# Reshaping a minibinder against a DUF192 protein

A phenylalanine sits on a strand of this target, a DUF192 domain-containing protein from Actinomycetota, offering its aromatic ring right beside a positively charged arginine. A 94-residue minibinder was modelled against this site and altered trial by trial. All structures and outcomes here were computed, and none was measured.

Target sequence: MPWLLLEEKVLSSIEIGSNKSFVGQSIHSEGESEETQLVMSTKLIHTFGKVESMDFVFLDESFKILEIKTLAPSRIRFSPLKTKSIVKTNEGNALRWGVQADDILEIRS

Starting binder: MREEVLREIEEEEEEVEEEFAEVGGGPIPREILRALYEVARQRERIDDVLDRIDRARAEDEEEPVEELEEELEELAEEMLEVLREALEIIRRQR

Predicted complex (target, then binder):
Amino acid sequence: MPWLLLEEKVLSSIEIGSNKSFVGQSIHSEGESEETQLVMSTKLIHTFGKVESMDFVFLDESFKILEIKTLAPSRIRFSPLKTKSIVKTNEGNALRWGVQADDILEIRS
Amino acid sequence: MREEVLREIEEEEEEVEEEFAEVGGGPIPREILRALYEVARQRERIDDVLDRIDRARAEDEEEPVEELEEELEELAEEMLEVLREALEIIRRQR
């Protein structure tokens, strides 16, 4: 089970997503395996099919945080330029983790 | 060096986001999906050029950077046109 870290601190378990659609990412619509997912290679995210807001952490190729956004249901958001991957998680988790722009995240197996 | 152009793109993207929020919670109309797809394709081109600029600067190769920055400006102008077209399409669906 992969883990998401900031420096030496474990923030969460994380599931590596396989959907690579560049318009609208898959909404987690089936039974949940993890609340936190890594989504790859998307220029646009959306929250269709969700009933609650979601936190999105946009990362560059070095896993540095470019932007953190909470998105209400039924919205779209363009990824910041140079985004290579996105951490999608439940509303409030980014704040609980204490992450902010320019922090560098890491994923370990 | 075109922070002003990139900021202009961000402003247009925000306007698209705001207008899209007014379309409602039903399925996304097919015409809007096509417009968003075109925006995403243009974003890939811009991101590729930005990556190449970063790599050229890391290798201290100033001449390719100048050519890439010209390409970036052209792509950014095209991006603004694609964003404005998407905005018109979204507004027609309201």
């Amino acid at each position: 089970m992969p883990w998401l870290l900031l420096e030496e601190k474990v923030l969460s378990s994380i599931e590596i997503g396989s959907n690579k659609s560049f318009v609208g990412q898959s909404i987690h619509s089936e039974g949940e395996s993890e609340e936190t997912q890594l989504v790859m290679s998307t220029k646009l995210i959306h929250t269709f099919g969700k009933v609650e807001s979601m936190d999105f952490v946009f990362l560059d190729e070095s896993f540095k945080i470019l932007e953190i956004k909470t998105l209400a249901p039924s919205r779209i958001r363009f990824s910041p330029l140079k985004t290579k991957s996105i951490v999608k998680t439940n509303e409030g988790n980014a704040l609980r983790w204490g992450v902010q722009a320019d922090d560098i995240l890491e994923i370990r197996s | 060096m075109r922070e002003e152009v990139l900021r202009e793109i961000e402003e247009e993207e925000e306007e698209v986001e705001e207008e899209f929020a007014e379309v409602g919670g039903g399925p996304i109309p097919r015409e809007i999906l096509r417009a968003l797809y075109e925006v995403a394709r243009q974003r890939e081109r811009i991101d590729d050029v930005l990556d190449r600029i970063d790599r050229a600067r890391a290798e201290d190769e100033e001449e390719p950077v100048e050519e890439l920055e010209e390409e970036l400006e052209e792509l950014a102008e095209e991006m603004l046109e694609v964003l404005r077209e998407a905005l018109e399409i979204i507004r027609r669906q309201r």

The starting binder met the target mainly through its first two helices. Helix 1 lay along the target's R75 to F78, and helix 2 reached from the target's F22 to K84. Each trial was built on, and compared with, the best design up to that point, called the current lead.

## Trial 1: E17L

The binder's E17, in helix 1, lay against the target's I76, R77 and F78, forming a salt bridge with R77 and a hydrogen bond to the F78 backbone. The E17L variant's affinity was estimated to be lower than that of the current lead. No reliable binding arrangement emerged, probably because leucine's side chain can make neither polar interaction. E17 stayed.

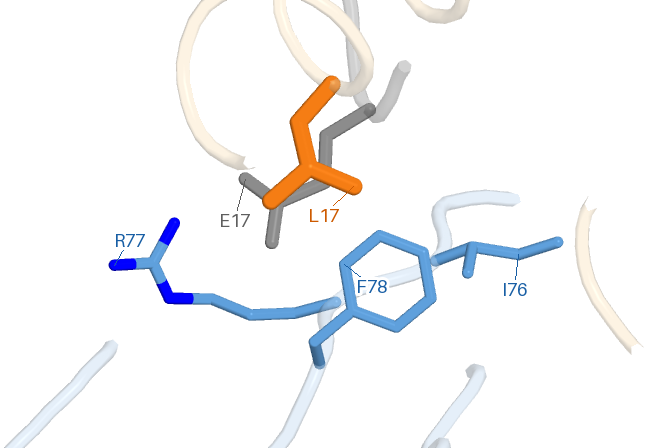
E17L beside the target's I76, R77 and F78, with the old side chain gray, the new one orange and target residues blue. Throughout, dashed lines are the polar contacts of just the one model drawn; only those that persist from model to model count as bonds in the text.

## Trial 2: E14D

The binder's E14, also in helix 1, had no lasting contact with the target. Shortening it to aspartate left the predicted hold neither tighter nor looser. D14 formed a salt bridge with the target's R77, while the binder's Y37 lost touch with the target's F22. The new bridge may have added little because E17 already paired with R77. The substitution was dropped.

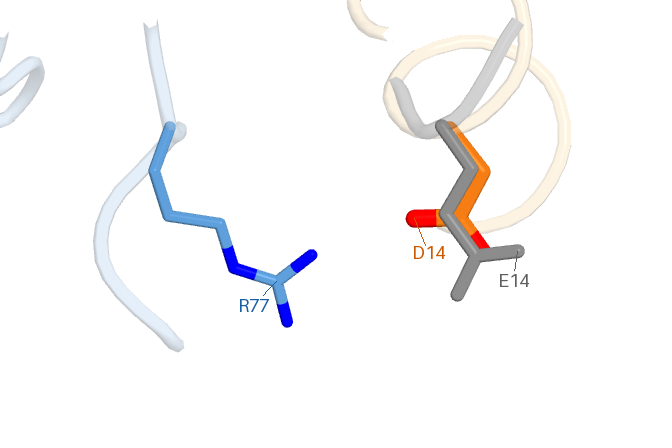
E14D with the target's R77.

## Trial 3: L50N

In helix 2, the binder's L50 rested against the target's L81. On this prediction, L50N would make binding stronger. Yet N50 made no consistent contact, so the contacts did not explain the gain. A smaller polar residue may simply have suited this spot near the target's K82. L50N entered the current lead.

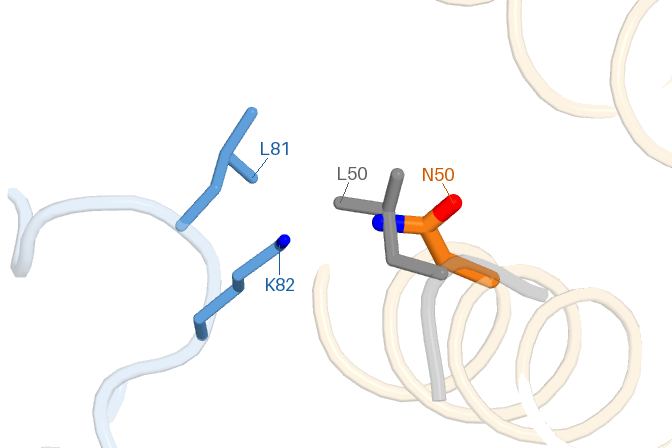
L50N near the target's L81 and K82.

## Trial 4: D47A

One turn earlier, the binder's D47 formed a salt bridge with the target's K43. In silico, D47A raised affinity. The binder's A47, I46 and N50 all now touched the target's L81, and its R43 reached the target's F78 while losing a hydrogen bond to the P80 backbone. Replacing a water-loving carboxylate with a methyl group probably let the helix settle around L81, outweighing the lost bridge. D47A was kept.

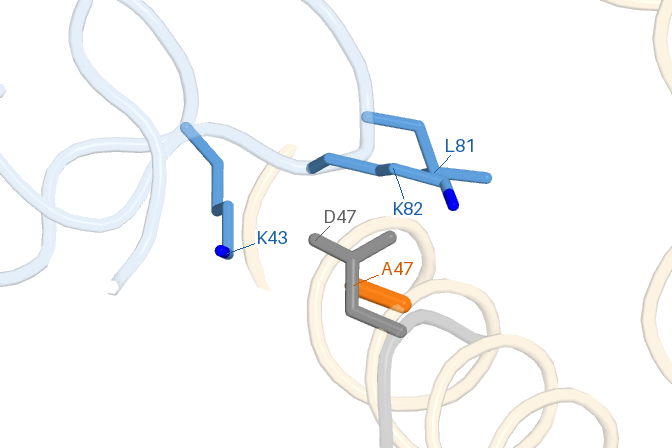
D47A with the target's K43, L81 and K82.

## Trial 5: F20H, R43N and N50Y

The binder's F20, in helix 1, leaned on the target's F48 and I76. Its R43 touched the target's K43 and F78 and hydrogen-bonded to the S79 backbone, and its N50 touched L81. Against the current lead, the triple variant lost heavily on predicted affinity. It could not be placed on the target with confidence. A more polar ring at 20, shorter reach at 43 or added bulk at 50 could each have contributed. None was retained.

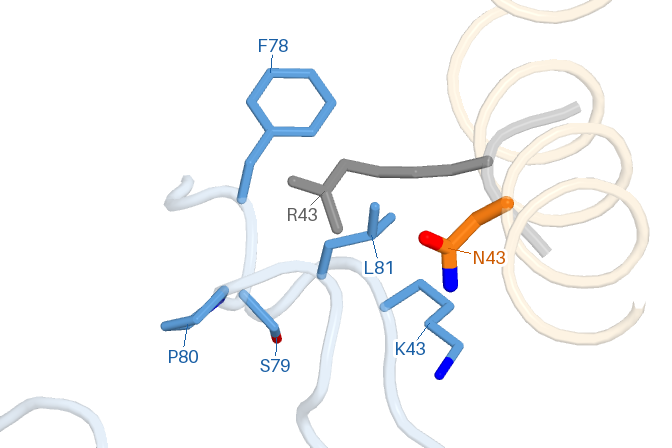
R43N, with the variant overlaid on the earlier design's pose, among the target's K43, F78, S79, P80 and L81.

## Trial 6: E13R

The binder's E13, in helix 1, lay against the target's F78. Once E13R was in the sequence, predicted affinity was far lower. R13 still touched F78, and the binder's L36 now did too, but L36 left the target's L44. The binder's L6 and A21 also parted from L81 and R75, respectively. A longer, positive side chain near the target's R77 may have shifted the whole binder. The substitution was discarded.

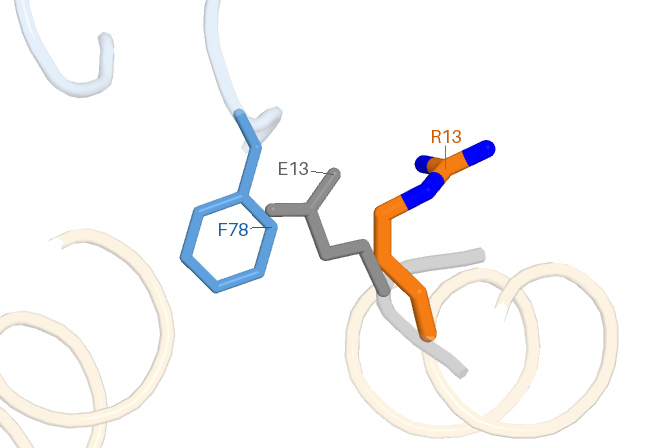
E13R beside the target's F78.

## Trial 7: I28V

The binder's I28, in the loop between helices 1 and 2, touched the target's F48. The I28V variant's affinity was estimated to exceed that of the current lead. V28 preserved the contact, and the binder's F20 gained one with the target's R75. Trimming a carbon while staying hydrophobic may have allowed a closer fit. I28V was carried forward.

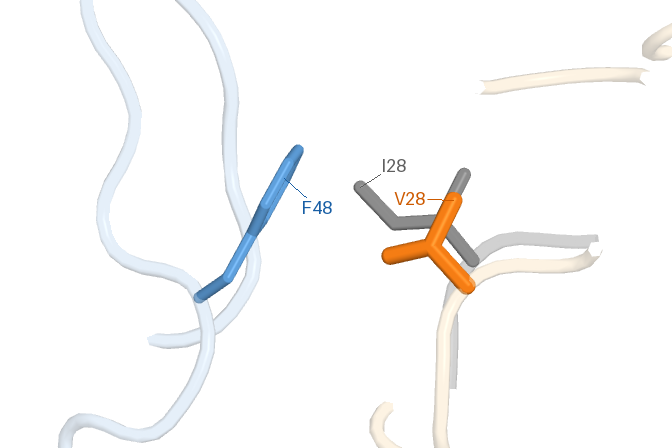
I28V beside the target's F48.

## Trial 8: L6Y

Early in helix 1, the binder's L6 met the target's L81. With L6Y, the modelled hold became looser. Y6 found no stable partner, the binder's A47 and N50 came away from L81, and its L36 lost the target's L44. A new hydrogen bond from the binder's R43 to the target's K43 backbone did not compensate. The ring was probably too bulky for the cluster around L81, and L6 remained.

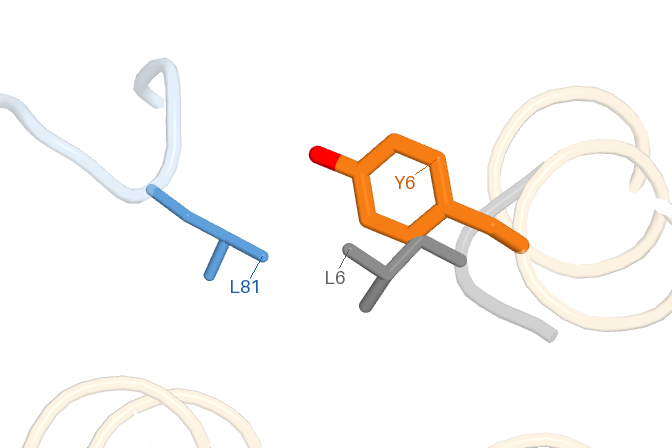
L6Y near the target's L81.

## Trial 9: E17P

The binder's E17 was still engaging the target's I76, R77 and F78 when it was replaced by proline. On this prediction, E17P would make binding much weaker. No dependable pose was found. Proline lacks the carboxylate and, with no backbone NH, probably also distorted helix 1. It was rejected.

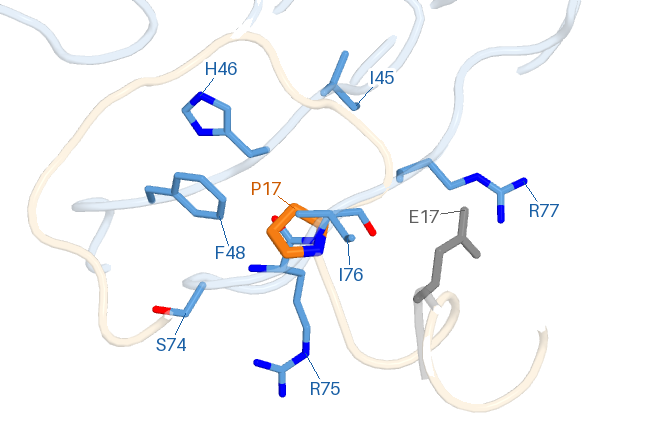
E17P, with the variant overlaid on the earlier design's pose, among the target's I45, H46, F48, S74, R75, I76 and R77.

## Trial 10: E17W

Tryptophan next replaced the same glutamate, the partner of the target's R77 and F78 backbone. In silico, E17W lowered affinity sharply. The binder's placement was again uncertain. Leucine, proline and tryptophan differ greatly in shape but all lack a negative charge, suggesting that the carboxylate mattered, with crowding a possible extra cost here. E17 was retained.

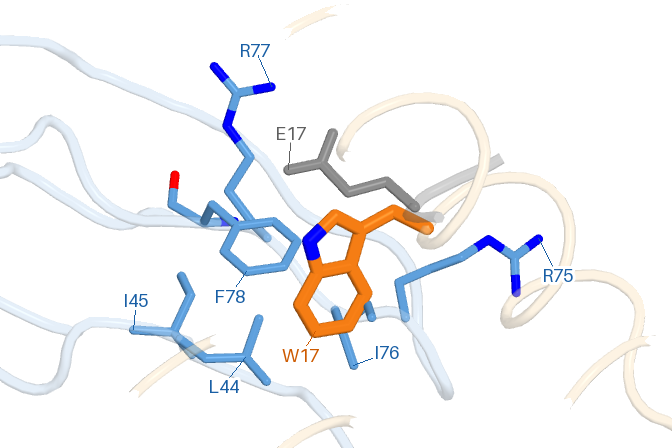
E17W, with the variant overlaid on the earlier design's pose, among the target's L44, I45, R75, I76, R77 and F78.

## Trial 11: E13Q, A40S and R43L

The binder's E13 touched the target's F78, and its A40, in helix 2, only grazed the target's K43 and L44. Its R43 contacted the target's K43, F78 and L81 and hydrogen-bonded to the S79 backbone. Against the current lead, this variant won on predicted affinity.

Q13 and S40 made the same contacts as their predecessors. L43 kept K43 and F78 but gave up L81 and the hydrogen bond. Leucine may have helped by removing a positive charge beside the target's lysine while still covering F78, but no substitution could be credited individually. All three joined the current lead.

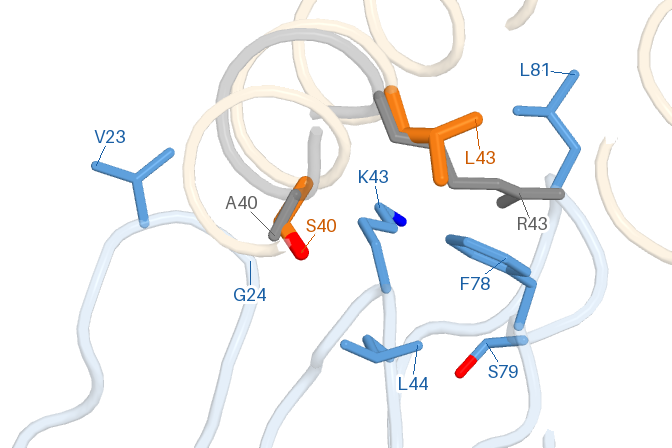
R43L and A40S with the target's V23, G24, K43, L44, F78, S79 and L81.

## Trial 12: Q13F

The binder's new Q13 rested on the target's F78. With Q13F in the sequence, affinity was expected to be lower. F13 still touched F78, but the binder's L43 no longer did. As with arginine earlier, a larger side chain may have fitted poorly here, despite the chance to pair aromatic rings. Q13 stayed.

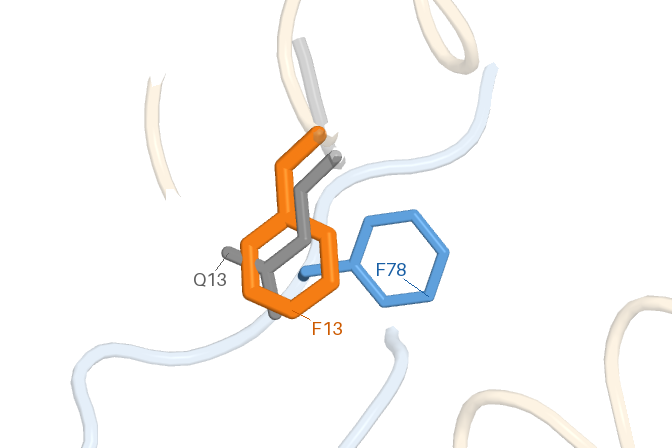
Q13F beside the target's F78.

## Trial 13: Q13W, A21E and E44H

The binder's Q13 and A21, in helix 1, touched the target's F78 and R75, respectively, and its E44, in helix 2, touched the target's K43. The triple variant's affinity was estimated to be far below that of the current lead. Each new residue kept its partner, but the binder's L36 lost the target's L44 and its Y37 lost V23. Excess bulk at 13 would fit the earlier results, although the other substitutions could also have been responsible. All were dropped.

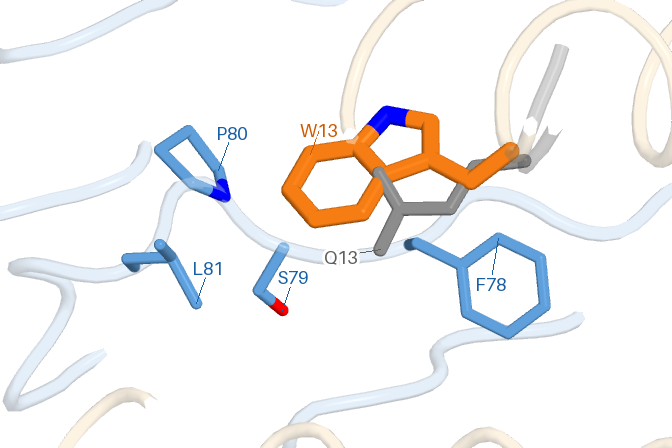
Q13W with the target's F78, S79, P80 and L81.

## Trial 14: Y37W

In helix 2, the binder's Y37 lay against the target's loop residues F22 and V23. Y37W left the computed hold about the same. W37 kept F22 but not V23, which suggested that the V23 contact contributed little. The current lead kept Y37.

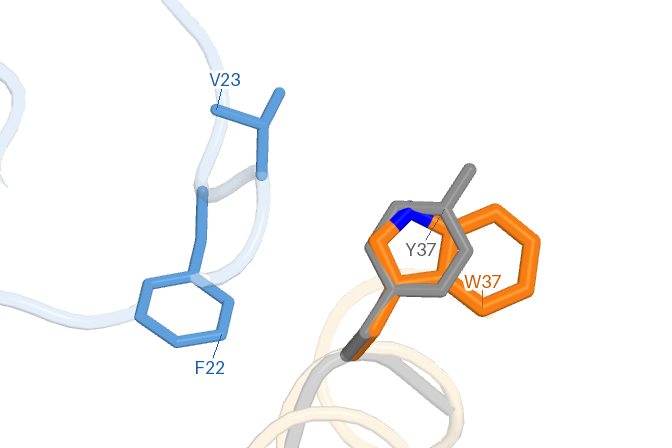
Y37W with the target's F22 and V23.

## Trial 15: E44Q

The binder's E44 touched the target's K43 without forming a salt bridge. On this prediction, E44Q would make essentially no difference to binding. Q44 kept the contact, so the charge was probably dispensable. The binder's L43 lost the target's F78 here too, so that loss alone was unlikely to explain the Q13F result. E44Q was not adopted.

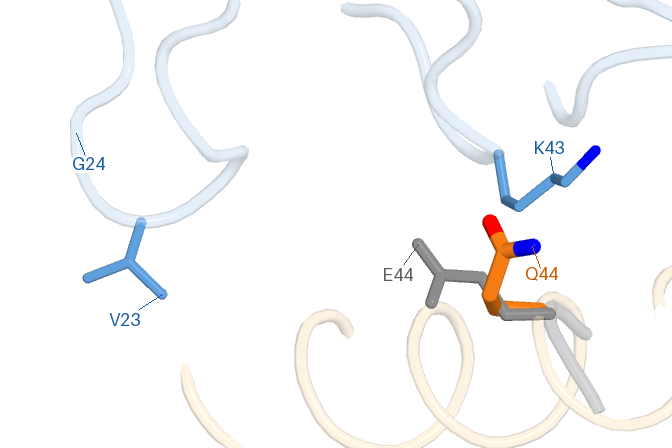
E44Q near the target's V23, G24 and K43.

## Trial 16: Y37F

Y37F removed the hydroxyl from the binder's tyrosine that rested on the target's F22 and V23. In silico, affinity was about unchanged. F37 only brushed F22, reinforcing the inference that this patch was peripheral. Y37 remained.

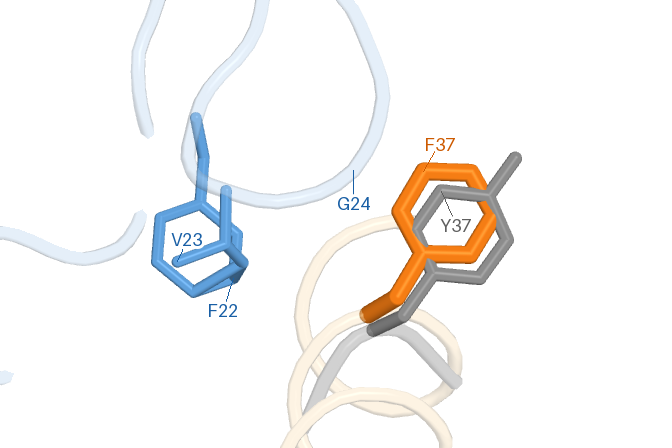
Y37F near the target's F22, V23 and G24.

## The final design

The best design overall came from trial 11 and carried E13Q, I28V, A40S, R43L, D47A and L50N. It was predicted to bind far better than the starting binder, with a confidently modelled interface.

Final binder: MREEVLREIEEEQEEVEEEFAEVGGGPVPREILRALYEVSRQLERIADVNDRIDRARAEDEEEPVEELEEELEELAEEMLEVLREALEIIRRQR

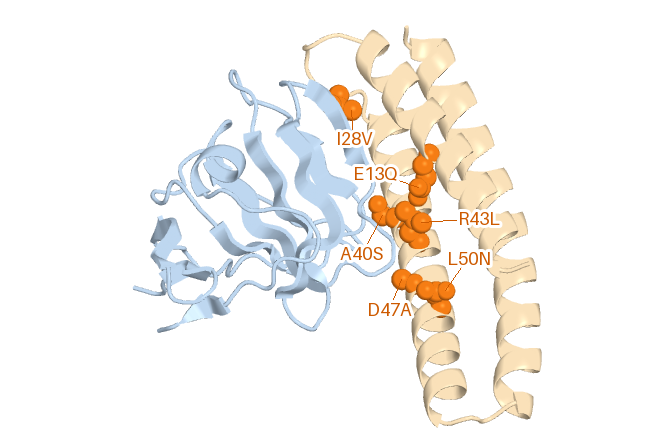
The whole final complex, with the target pale blue, the binder pale orange and side chains that differ from the start as orange spheres.

## What this target wants from a binder

Above all, the predictions favored glutamate at binder position 17, pairing with the target's R77 and the F78 backbone. Around the F78 ring they favored moderately sized side chains: the binder's Q13, V16, V39 and L43, although Q13 and L43 were only tested together with S40.

Near the target's L81, they favored leucine at binder position 6, alanine at 47 and asparagine at 50. At the target's F48, valine did better than isoleucine at 28, alongside the binder's F20. The binder's L36 against the target's L44, and its D51 and D54 bridging to K84 and K82, persisted in the final design but were never substituted. Position 37 tolerated each aromatic residue tried, and 44 accepted glutamate or glutamine.

The predictions argued against losing the carboxylate at 17, placing arginine or an aromatic ring at 13, and putting tyrosine at 6. They also gave no automatic reward for salt bridges: adding one at 14 brought no gain, whereas exchanging the one at 47 for nonpolar contact improved predicted binding.